# Fitting a minibinder to the helical face of an SCP2 domain

The surface this binder covers is built mostly from two helical stretches of its target, an SCP2 domain-containing protein from Actinomycetota. One presents Phe86 and Leu87 among the polar Gln83, Arg84 and Asp88. The other presents Leu97, Leu100 and Met101, followed by Arg104. All structures and binding effects described here are computer predictions, not measurements.

The target sequence: MANFLTDEWFDAMIERAAGTIASPVITMTLQQTVTTDSTVVWHTIIAGGTVQIVRGEAATADVRLVTNLATAKGINDGTVSAQRAFLDGELQIGGDLNALMAAREALAGLTLFTP

The starting 87-residue minibinder: SSKYKKFLEEFIKNPFPSIVFAAQIPNGRKKLKKMADEGPTKESLKKLKEEIKEAFPDEDADEVIFAFAVLFLELSEEKAEKKLGLN

Co-folded model of the target and the binder:
Amino acid sequence: MANFLTDEWFDAMIERAAGTIASPVITMTLQQTVTTDSTVVWHTIIAGGTVQIVRGEAATADVRLVTNLATAKGINDGTVSAQRAFLDGELQIGGDLNALMAAREALAGLTLFTP
Amino acid sequence: SSKYKKFLEEFIKNPFPSIVFAAQIPNGRKKLKKMADEGPTKESLKKLKEEIKEAFPDEDADEVIFAFAVLFLELSEEKAEKKLGLN
């Protein structure tokens, strides 16, 4: 995978999302924010059996996940426990968590927590 | 045992489900952080397991608490089984 959060990384994630087939009954928008000097935001739309990643803020999101850059990089490269980051408040998640659970298979490989 | 490791293995692959489960327990983040910082006891784990049963009545509470003990409380699998009475 290209370097985390670069344009090349996003191009690869967008392509992978477009190739993912989801259950047609799952509808969920997840917004992810990595806080940095220029803050990086994207959202993942699961609807109609397809998955789409879009850079930028969603108009509405069912679930929001927020972390800082150092934590995000550490989770992505396996040097930081996502569970520890959550306990320490360095990773925050909110919204319709049941919808997130229902969508978890479609999100495999598309989030900063997925290996 | 292999029965209890299914949630642990799933949660290693994708940490979202473990964090979602923790977040859905009332005050779950704060309770787990306190246990992680102070060290879990058999009594605190028993209380947490009862809260898991209430929050997730359709899930196997032994599998959930085992995964929590390893992933949030950072116990080895052997120590978690011993403290939980799963061995």
């Amino acid at each position: 995978m290209a370097n985390f959060l670069t344009d090349e990384w996003f191009d690869a994630m967008i392509e992978r999302a477009a190739g993912t087939i989801a259950s047609p009954v799952i509808t969920m928008t997840l917004q992810q924010t990595v806080t940095t000097d220029s803050t990086v935001v994207w959202h993942t739309i699961i609807a109609g059996g397809t998955v789409q990643i879009v850079r930028g803020e969603a108009a509405t999101a069912d679930v929001r996940l927020v972390t800082n850059l150092a934590t995000a990089k550490g989770i992505n490269d396996g040097t930081v426990s996502a569970q520890r980051a959550f306990l320490d408040g360095e990773l925050q998640i909110g919204g319709d968590l049941n919808a997130l659970m229902a969508a978890r298979e479609a999100l495999a490989g598309l989030t900063l927590f997925t290996p | 045992s292999s029965k209890y490791k299914k949630f642990l293995e799933e949660f290693i692959k994708n940490p979202f489900p473990s964090i979602v489960f923790a977040a859905q327990i009332p005050n779950g983040r704060k309770k787990l952080k306190k246990m992680a910082d102070e060290g879990p006891t058999k009594e605190s784990l028993k209380k947490l397991k009862e809260e898991i049963k209430e929050a997730f009545p359709d899930e196997d509470a032994d599998e959930v608490i085992f995964a929590f003990a390893v992933l949030f409380l950072e116990l080895s699998e052997e120590k978690a089984e011993k403290k939980l009475g799963l061995n």

Each mutant is compared with the parent sequence, meaning the best design up to that point. Mutations are always in the binder, and the residues they touch belong to the target.

## Arg104 and the hydrophobic surface

The first mutation is glutamate 10 to glutamine, in the binder's first helix, where Glu10 forms a salt bridge with Arg104. The mutant is far inferior by the score. Gln10 only grazes Arg104 and Glu105, and the binder's Asp37 also loses its bridge to Arg84. Charge pairing probably helps hold this pose.

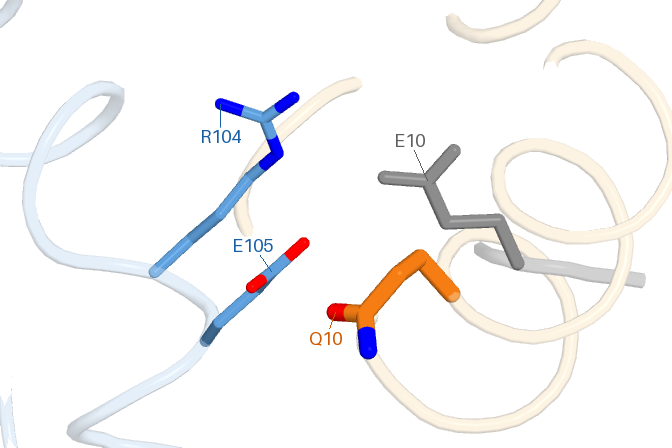
Glutamate 10 to glutamine near Arg104 and Glu105, with the old side chain gray, the new one orange and target residues blue. The close-ups each come from a single predicted structure, whose polar contacts are dashed; only those that persist from model to model count as bonds in the text.

In the second helix, phenylalanine 16 to leucine comes with alanine 22 to glutamate. Phe16 rests against Leu30, Leu65, Ile93 and Leu100, and Ala22 against Phe86. The score puts this pair well below the parent. The binder shifts, with Leu16 meeting Leu100, Met101 and Phe113, and Glu22 lying on Phe86 and Leu87. A carboxylate on that greasy surface could be costly, though neither change is isolated.

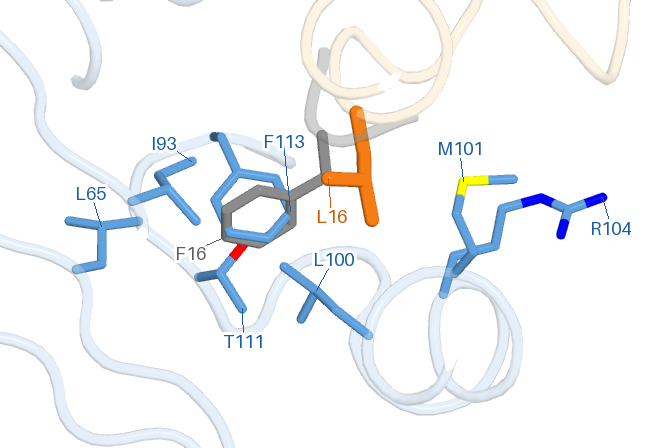
Phenylalanine 16 to leucine, with Leu100, Met101 and Phe113.

Leucine 32 to isoleucine alters a third-helix contact with Leu87. The score is essentially unchanged. Ile32 keeps the contact, so either hydrophobic shape seems to serve.

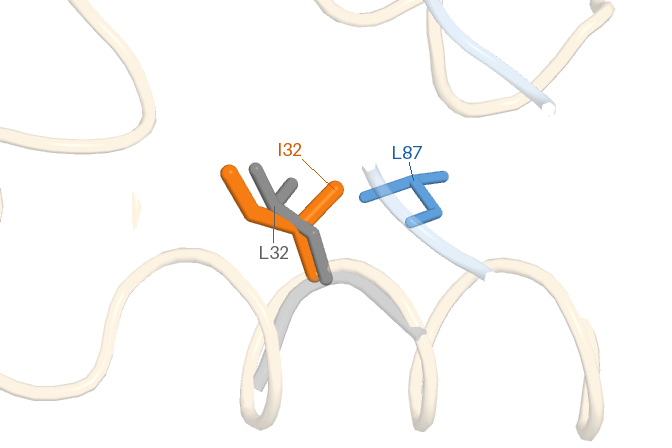
Leucine 32 to isoleucine beside Leu87.

Phenylalanine 16 to asparagine is paired with phenylalanine 72 to methionine, replacing the ring near Leu100 and a fifth-helix ring on Gln83 and Leu87. This mutant is greatly inferior. Asn16 touches only Phe113, and Met72 scarcely reaches Leu87. Thinner packing at both sites is a plausible cause.

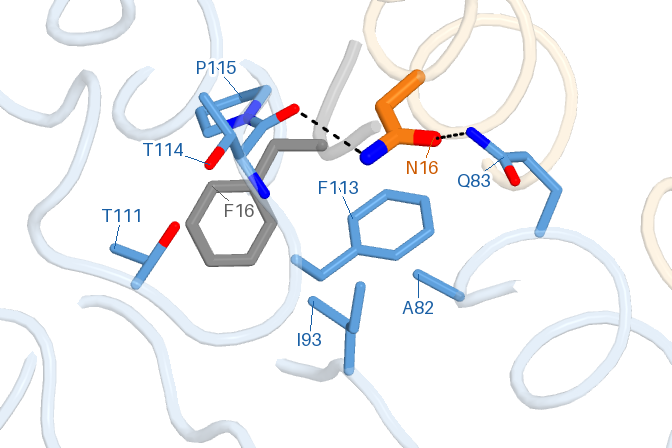
Phenylalanine 16 to asparagine, with Ile93, Thr111 and Phe113.

Phenylalanine 16 to leucine returns, now with proline 17 to glutamate. Phe16 has its four hydrophobic partners, while Pro17 just brushes Arg104. The mutant is superior by the score and becomes the parent sequence. Leu16 sits against Leu100 and Thr111, and Glu17 lies along Arg104 and forms a salt bridge with it. That charge pair may explain the gain, but the two mutations share the credit.

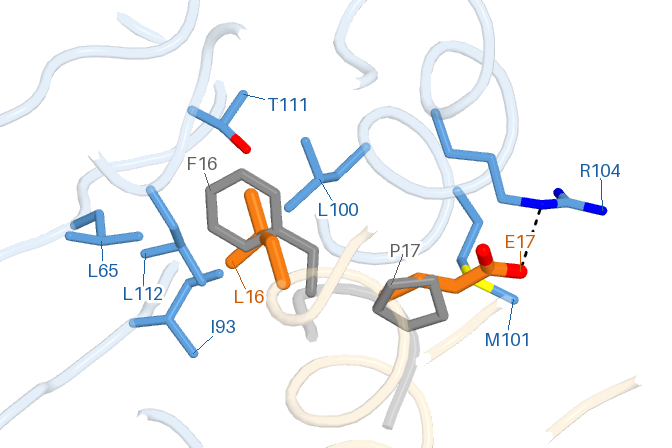
Phenylalanine 16 to leucine and proline 17 to glutamate, with Leu100, Arg104 and Thr111.

## The flanks at Arg84 and Leu97

Leucine 32 to lysine and glutamate 74 to glutamine replace a contact with Leu87 and a loop residue that bridges to Arg84 in the starting design. By the score, the result is far inferior. No reliable pose emerges, so the new contacts are unknown. Adding charge beside a leucine and removing an arginine's partner could each hurt.

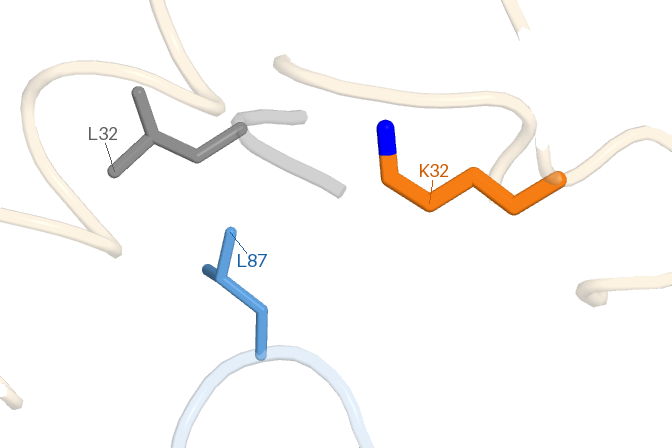
Leucine 32 to lysine near Leu87, with the mutant overlaid on the parent's pose.

Next come leucine 16 to glutamine and glutamine 24 to methionine. Leu16 touches Leu100 and Thr111, while Gln24, in the same helix, touches Leu97 and hydrogen bonds to Asn98. The mutant scores about level with the parent, which stays. Gln16 meets Thr111 and Leu112, and Met24 covers Leu97 and Met101. The changes may both be neutral, or they may cancel.

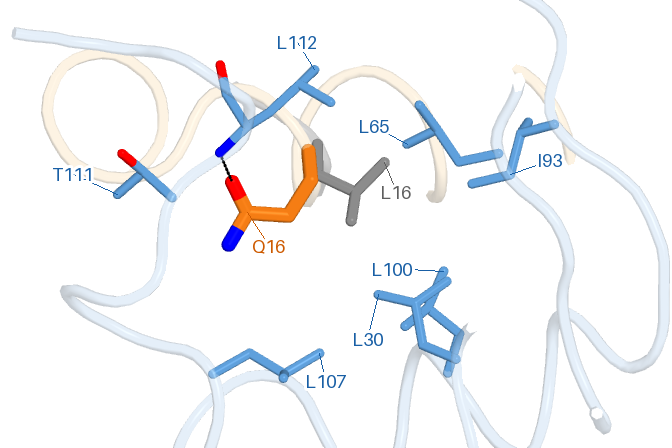
Leucine 16 to glutamine, with Leu100, Thr111 and Leu112.

Glutamine 24 to glutamate puts a charge at that same contact with Leu97 and Asn98. The score hardly moves. Glu24 still touches Leu97 and hydrogen bonds to the Asn98 backbone, apparently doing much the same job.

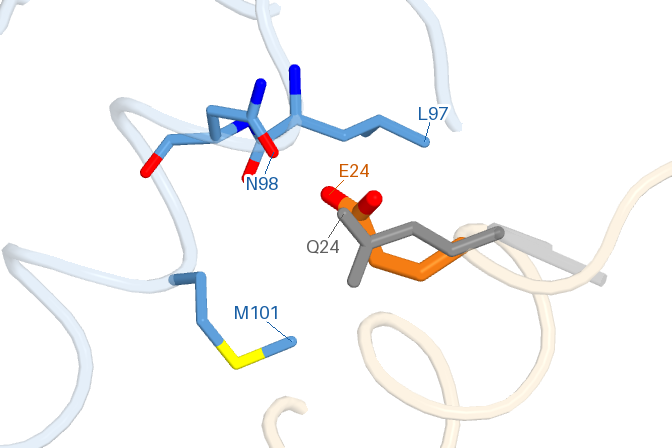
Glutamine 24 to glutamate, with Leu97, Asn98 and Met101.

Arginine 29 to phenylalanine is combined with leucine 71 to phenylalanine. Arg29, in the third helix, lies across Phe86 and Leu87 and hydrogen bonds to the Leu87 backbone, while Leu71 leans on Gln83. The pair proves markedly inferior. Phe29 retains only Phe86, and Phe71 makes little contact with Gln83. Neither ring seems to fit, and Phe29 cannot supply arginine's hydrogen bond.

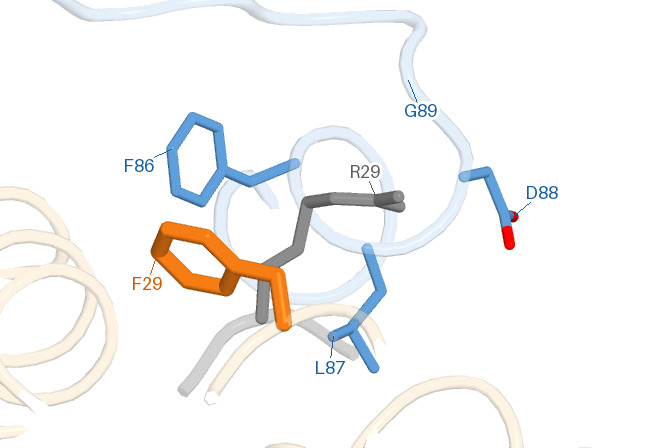
Arginine 29 to phenylalanine, with Phe86, Leu87 and Asp88.

Leucine 16 to histidine and glutamate 74 to isoleucine change the contact with Leu100 and Thr111 and the acid near Arg84. The score ranks this mutant far beneath the parent, and its pose is too uncertain to read. Both mutants lacking Glu74 behave this way, which hints that the acid matters, although each carries another mutation.

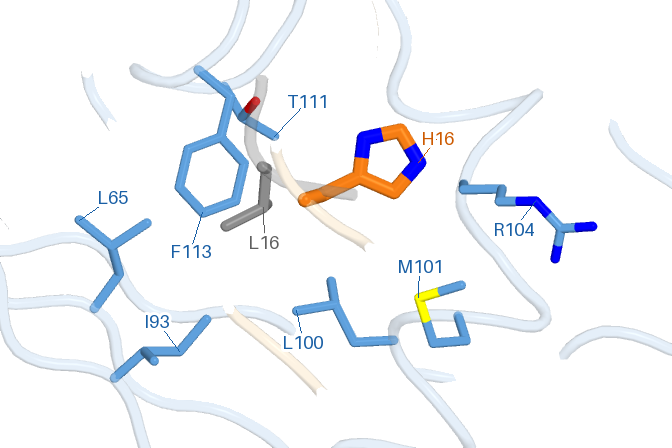
Leucine 16 to histidine, with Leu100, Thr111 and Phe113.

## The second helix and the Phe86 ridge

Serine 18 to tyrosine accompanies isoleucine 19 to tryptophan. Ser18 hydrogen bonds to Gln83, and Ile19 nestles against Ala82 and Phe86. The mutant is inferior by a wide margin. Tyr18 keeps the hydrogen bond and Trp19 adds Leu91 and Phe113, but the binder's Leu71 leaves Gln83. Two large rings may crowd the middle of the interface.

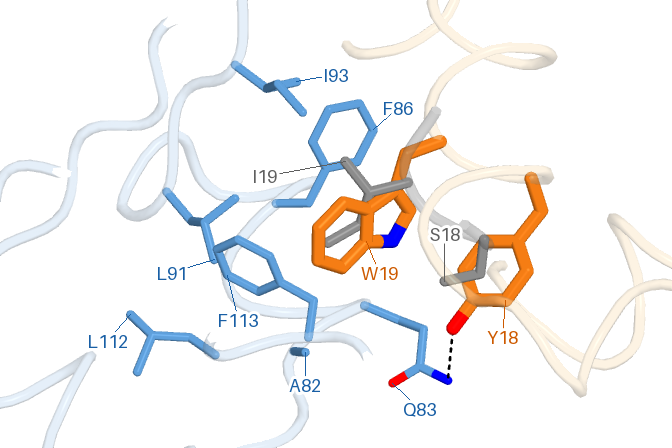
Serine 18 to tyrosine and isoleucine 19 to tryptophan, with Ala82, Gln83, Phe86 and Leu91.

Leucine 16 to glutamate and glutamate 17 to proline move the acid back one position, replacing the Leu100 and Thr111 contacts and the Arg104 bridge. This is inferior by the score. Glu16 hydrogen bonds to Thr111 and touches Phe113, while Pro17 rests on Met101 and Arg104 without pairing charges. The acid's exact placement seems to matter, though losing the leucine may contribute.

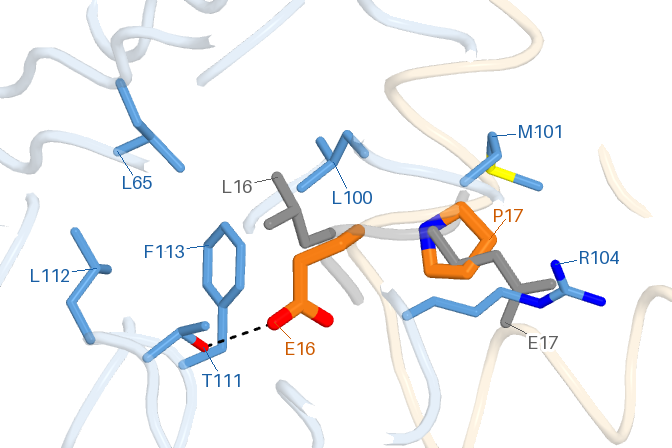
Leucine 16 to glutamate and glutamate 17 to proline, with Met101, Arg104, Thr111 and Phe113.

Lysine 33 to isoleucine replaces a third-helix residue that lies on Leu87 and bridges to Asp88, close to the like-charged Arg84. The mutant comes out far inferior. Ile33 hardly reaches Leu87, and the binder shifts. Lysine's reach and salt bridge evidently outweigh any repulsion from Arg84.

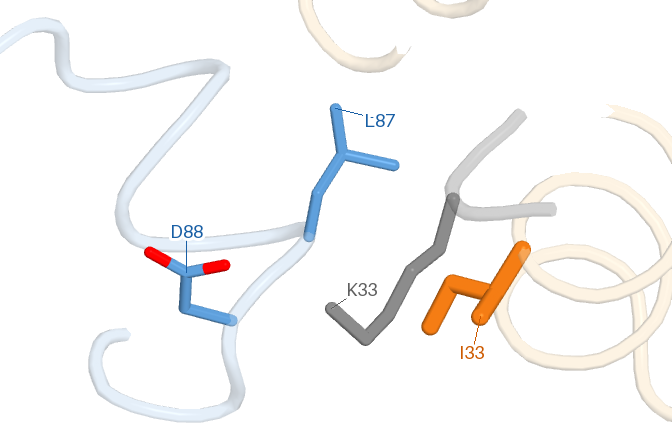
Lysine 33 to isoleucine, with Leu87 and Asp88.

Isoleucine 19 to tyrosine changes the contact with Ala82 and Phe86 on its own. By the score, it is inferior. Tyr19 keeps both partners, adds Leu91 and Leu112, and hydrogen bonds to the Ala82 backbone, while the binder's Gln24 loses Leu97. These added contacts do not explain the decline, but the ring's bulk may unsettle the helix.

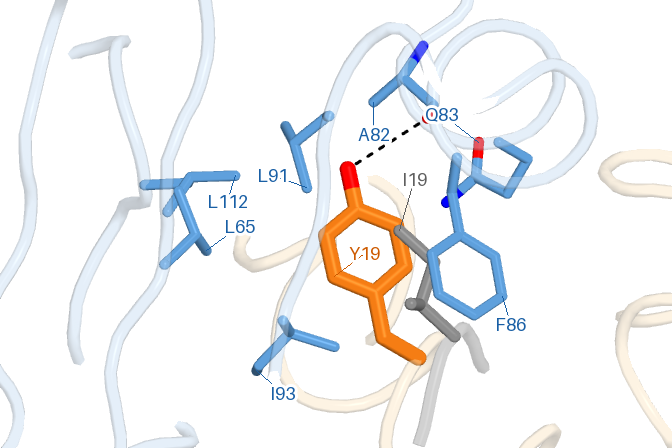
Isoleucine 19 to tyrosine, with Ala82, Phe86, Leu91 and Leu112.

## The edges at Leu87 and Asn98

Glutamine 24 to asparagine joins lysine 33 to phenylalanine. Gln24 touches Leu97 and Asn98, and Lys33 touches Leu87 and Asp88. The score finds this mutant much inferior. Asn24 keeps Leu97 and Phe33 keeps Leu87, but both polar links vanish. Given the Ile33 result, the missing Asp88 bridge is the likelier cause.

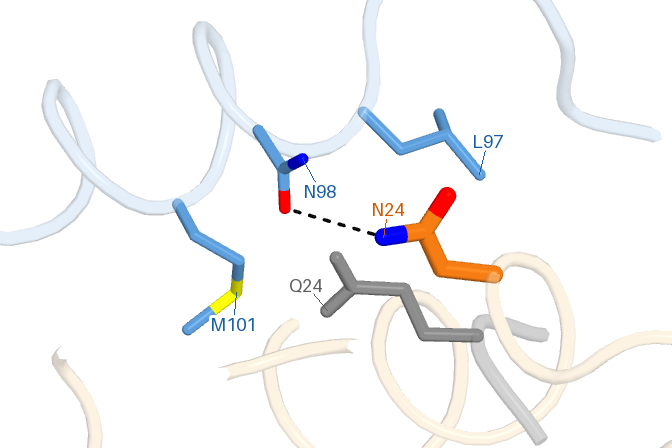
Glutamine 24 to asparagine, with Leu97, Asn98 and Met101.

Arginine 29 to methionine swaps the residue that covers Phe86 and Leu87 and bonds to the Leu87 backbone. This mutant is far inferior by the score. Met29 still covers both side chains, so the loss probably reflects the missing hydrogen bond or positive charge.

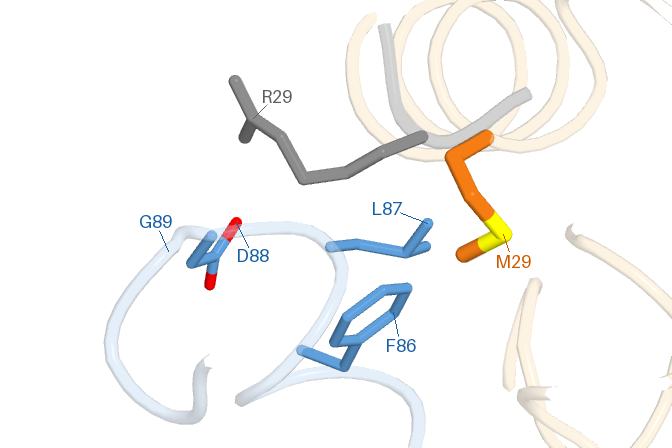
Arginine 29 to methionine, with Phe86, Leu87 and Asp88.

Glutamine 24 to methionine now appears alone, replacing the Leu97 contact and the Asn98 hydrogen bond. The mutant is superior by the score and is carried forward. Met24 spans Leu97 and Met101, and that hydrophobic cover seems worth more than the hydrogen bond. In hindsight, Gln16 probably offset this gain in the earlier pair.

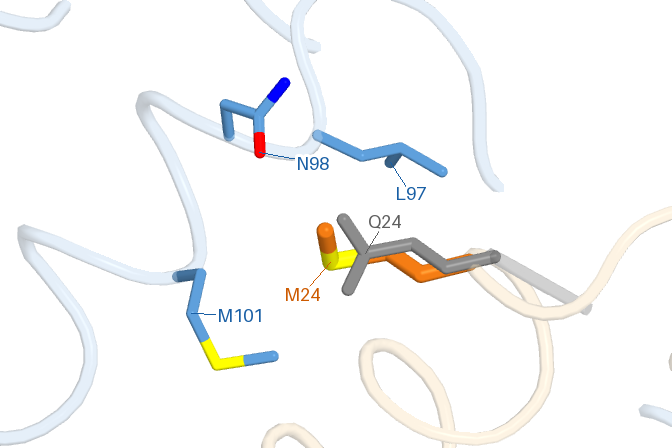
Glutamine 24 to methionine, with Leu97, Asn98 and Met101.

## What this surface asks of a binder

The best design carries phenylalanine 16 to leucine, proline 17 to glutamate and glutamine 24 to methionine. It is far superior to the start by the score, and its interface is predicted with confidence.

The final sequence: SSKYKKFLEEFIKNPLESIVFAAMIPNGRKKLKKMADEGPTKESLKKLKEEIKEAFPDEDADEVIFAFAVLFLELSEEKAEKKLGLN

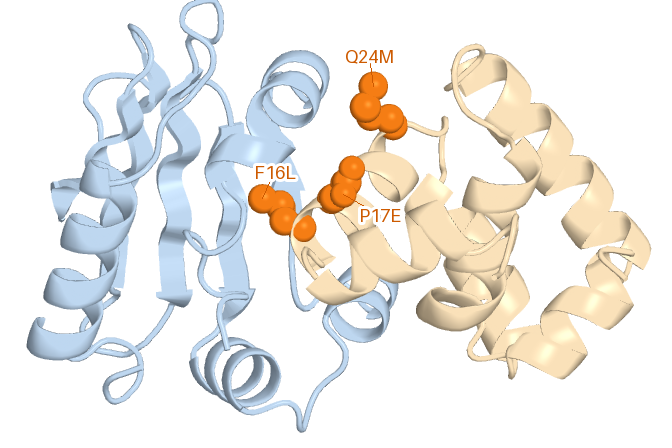
The final complex, with the target pale blue, the binder pale orange and the mutated side chains as orange spheres.

The predictions favor a second helix with moderately sized hydrophobic side chains: Leu16 on the target's Leu100 and Phe113, Ile19 on Ala82 and Phe86, and Met24 across Leu97 and Met101. The binder's Val20, Phe21 and Ala22 complete that face. Leucine or isoleucine at 32 covers the target's Leu87, and Leu71 and Phe72 rest on Gln83.

Around this center, the predictions favor specific polar partners: Glu17 for the target's Arg104, Lys33 for Asp88, and Arg29 for the Leu87 backbone. Glu10 and Glu74 also look worth keeping, although their starting salt bridges do not appear in the final model, and Glu74 is never changed alone. The changes to avoid, on this computed evidence, are large rings at 19, hydrophobic replacements at 29 or 33 and, less certainly, polar residues at 16 or charges against Phe86 and Leu87 at 22 or 32.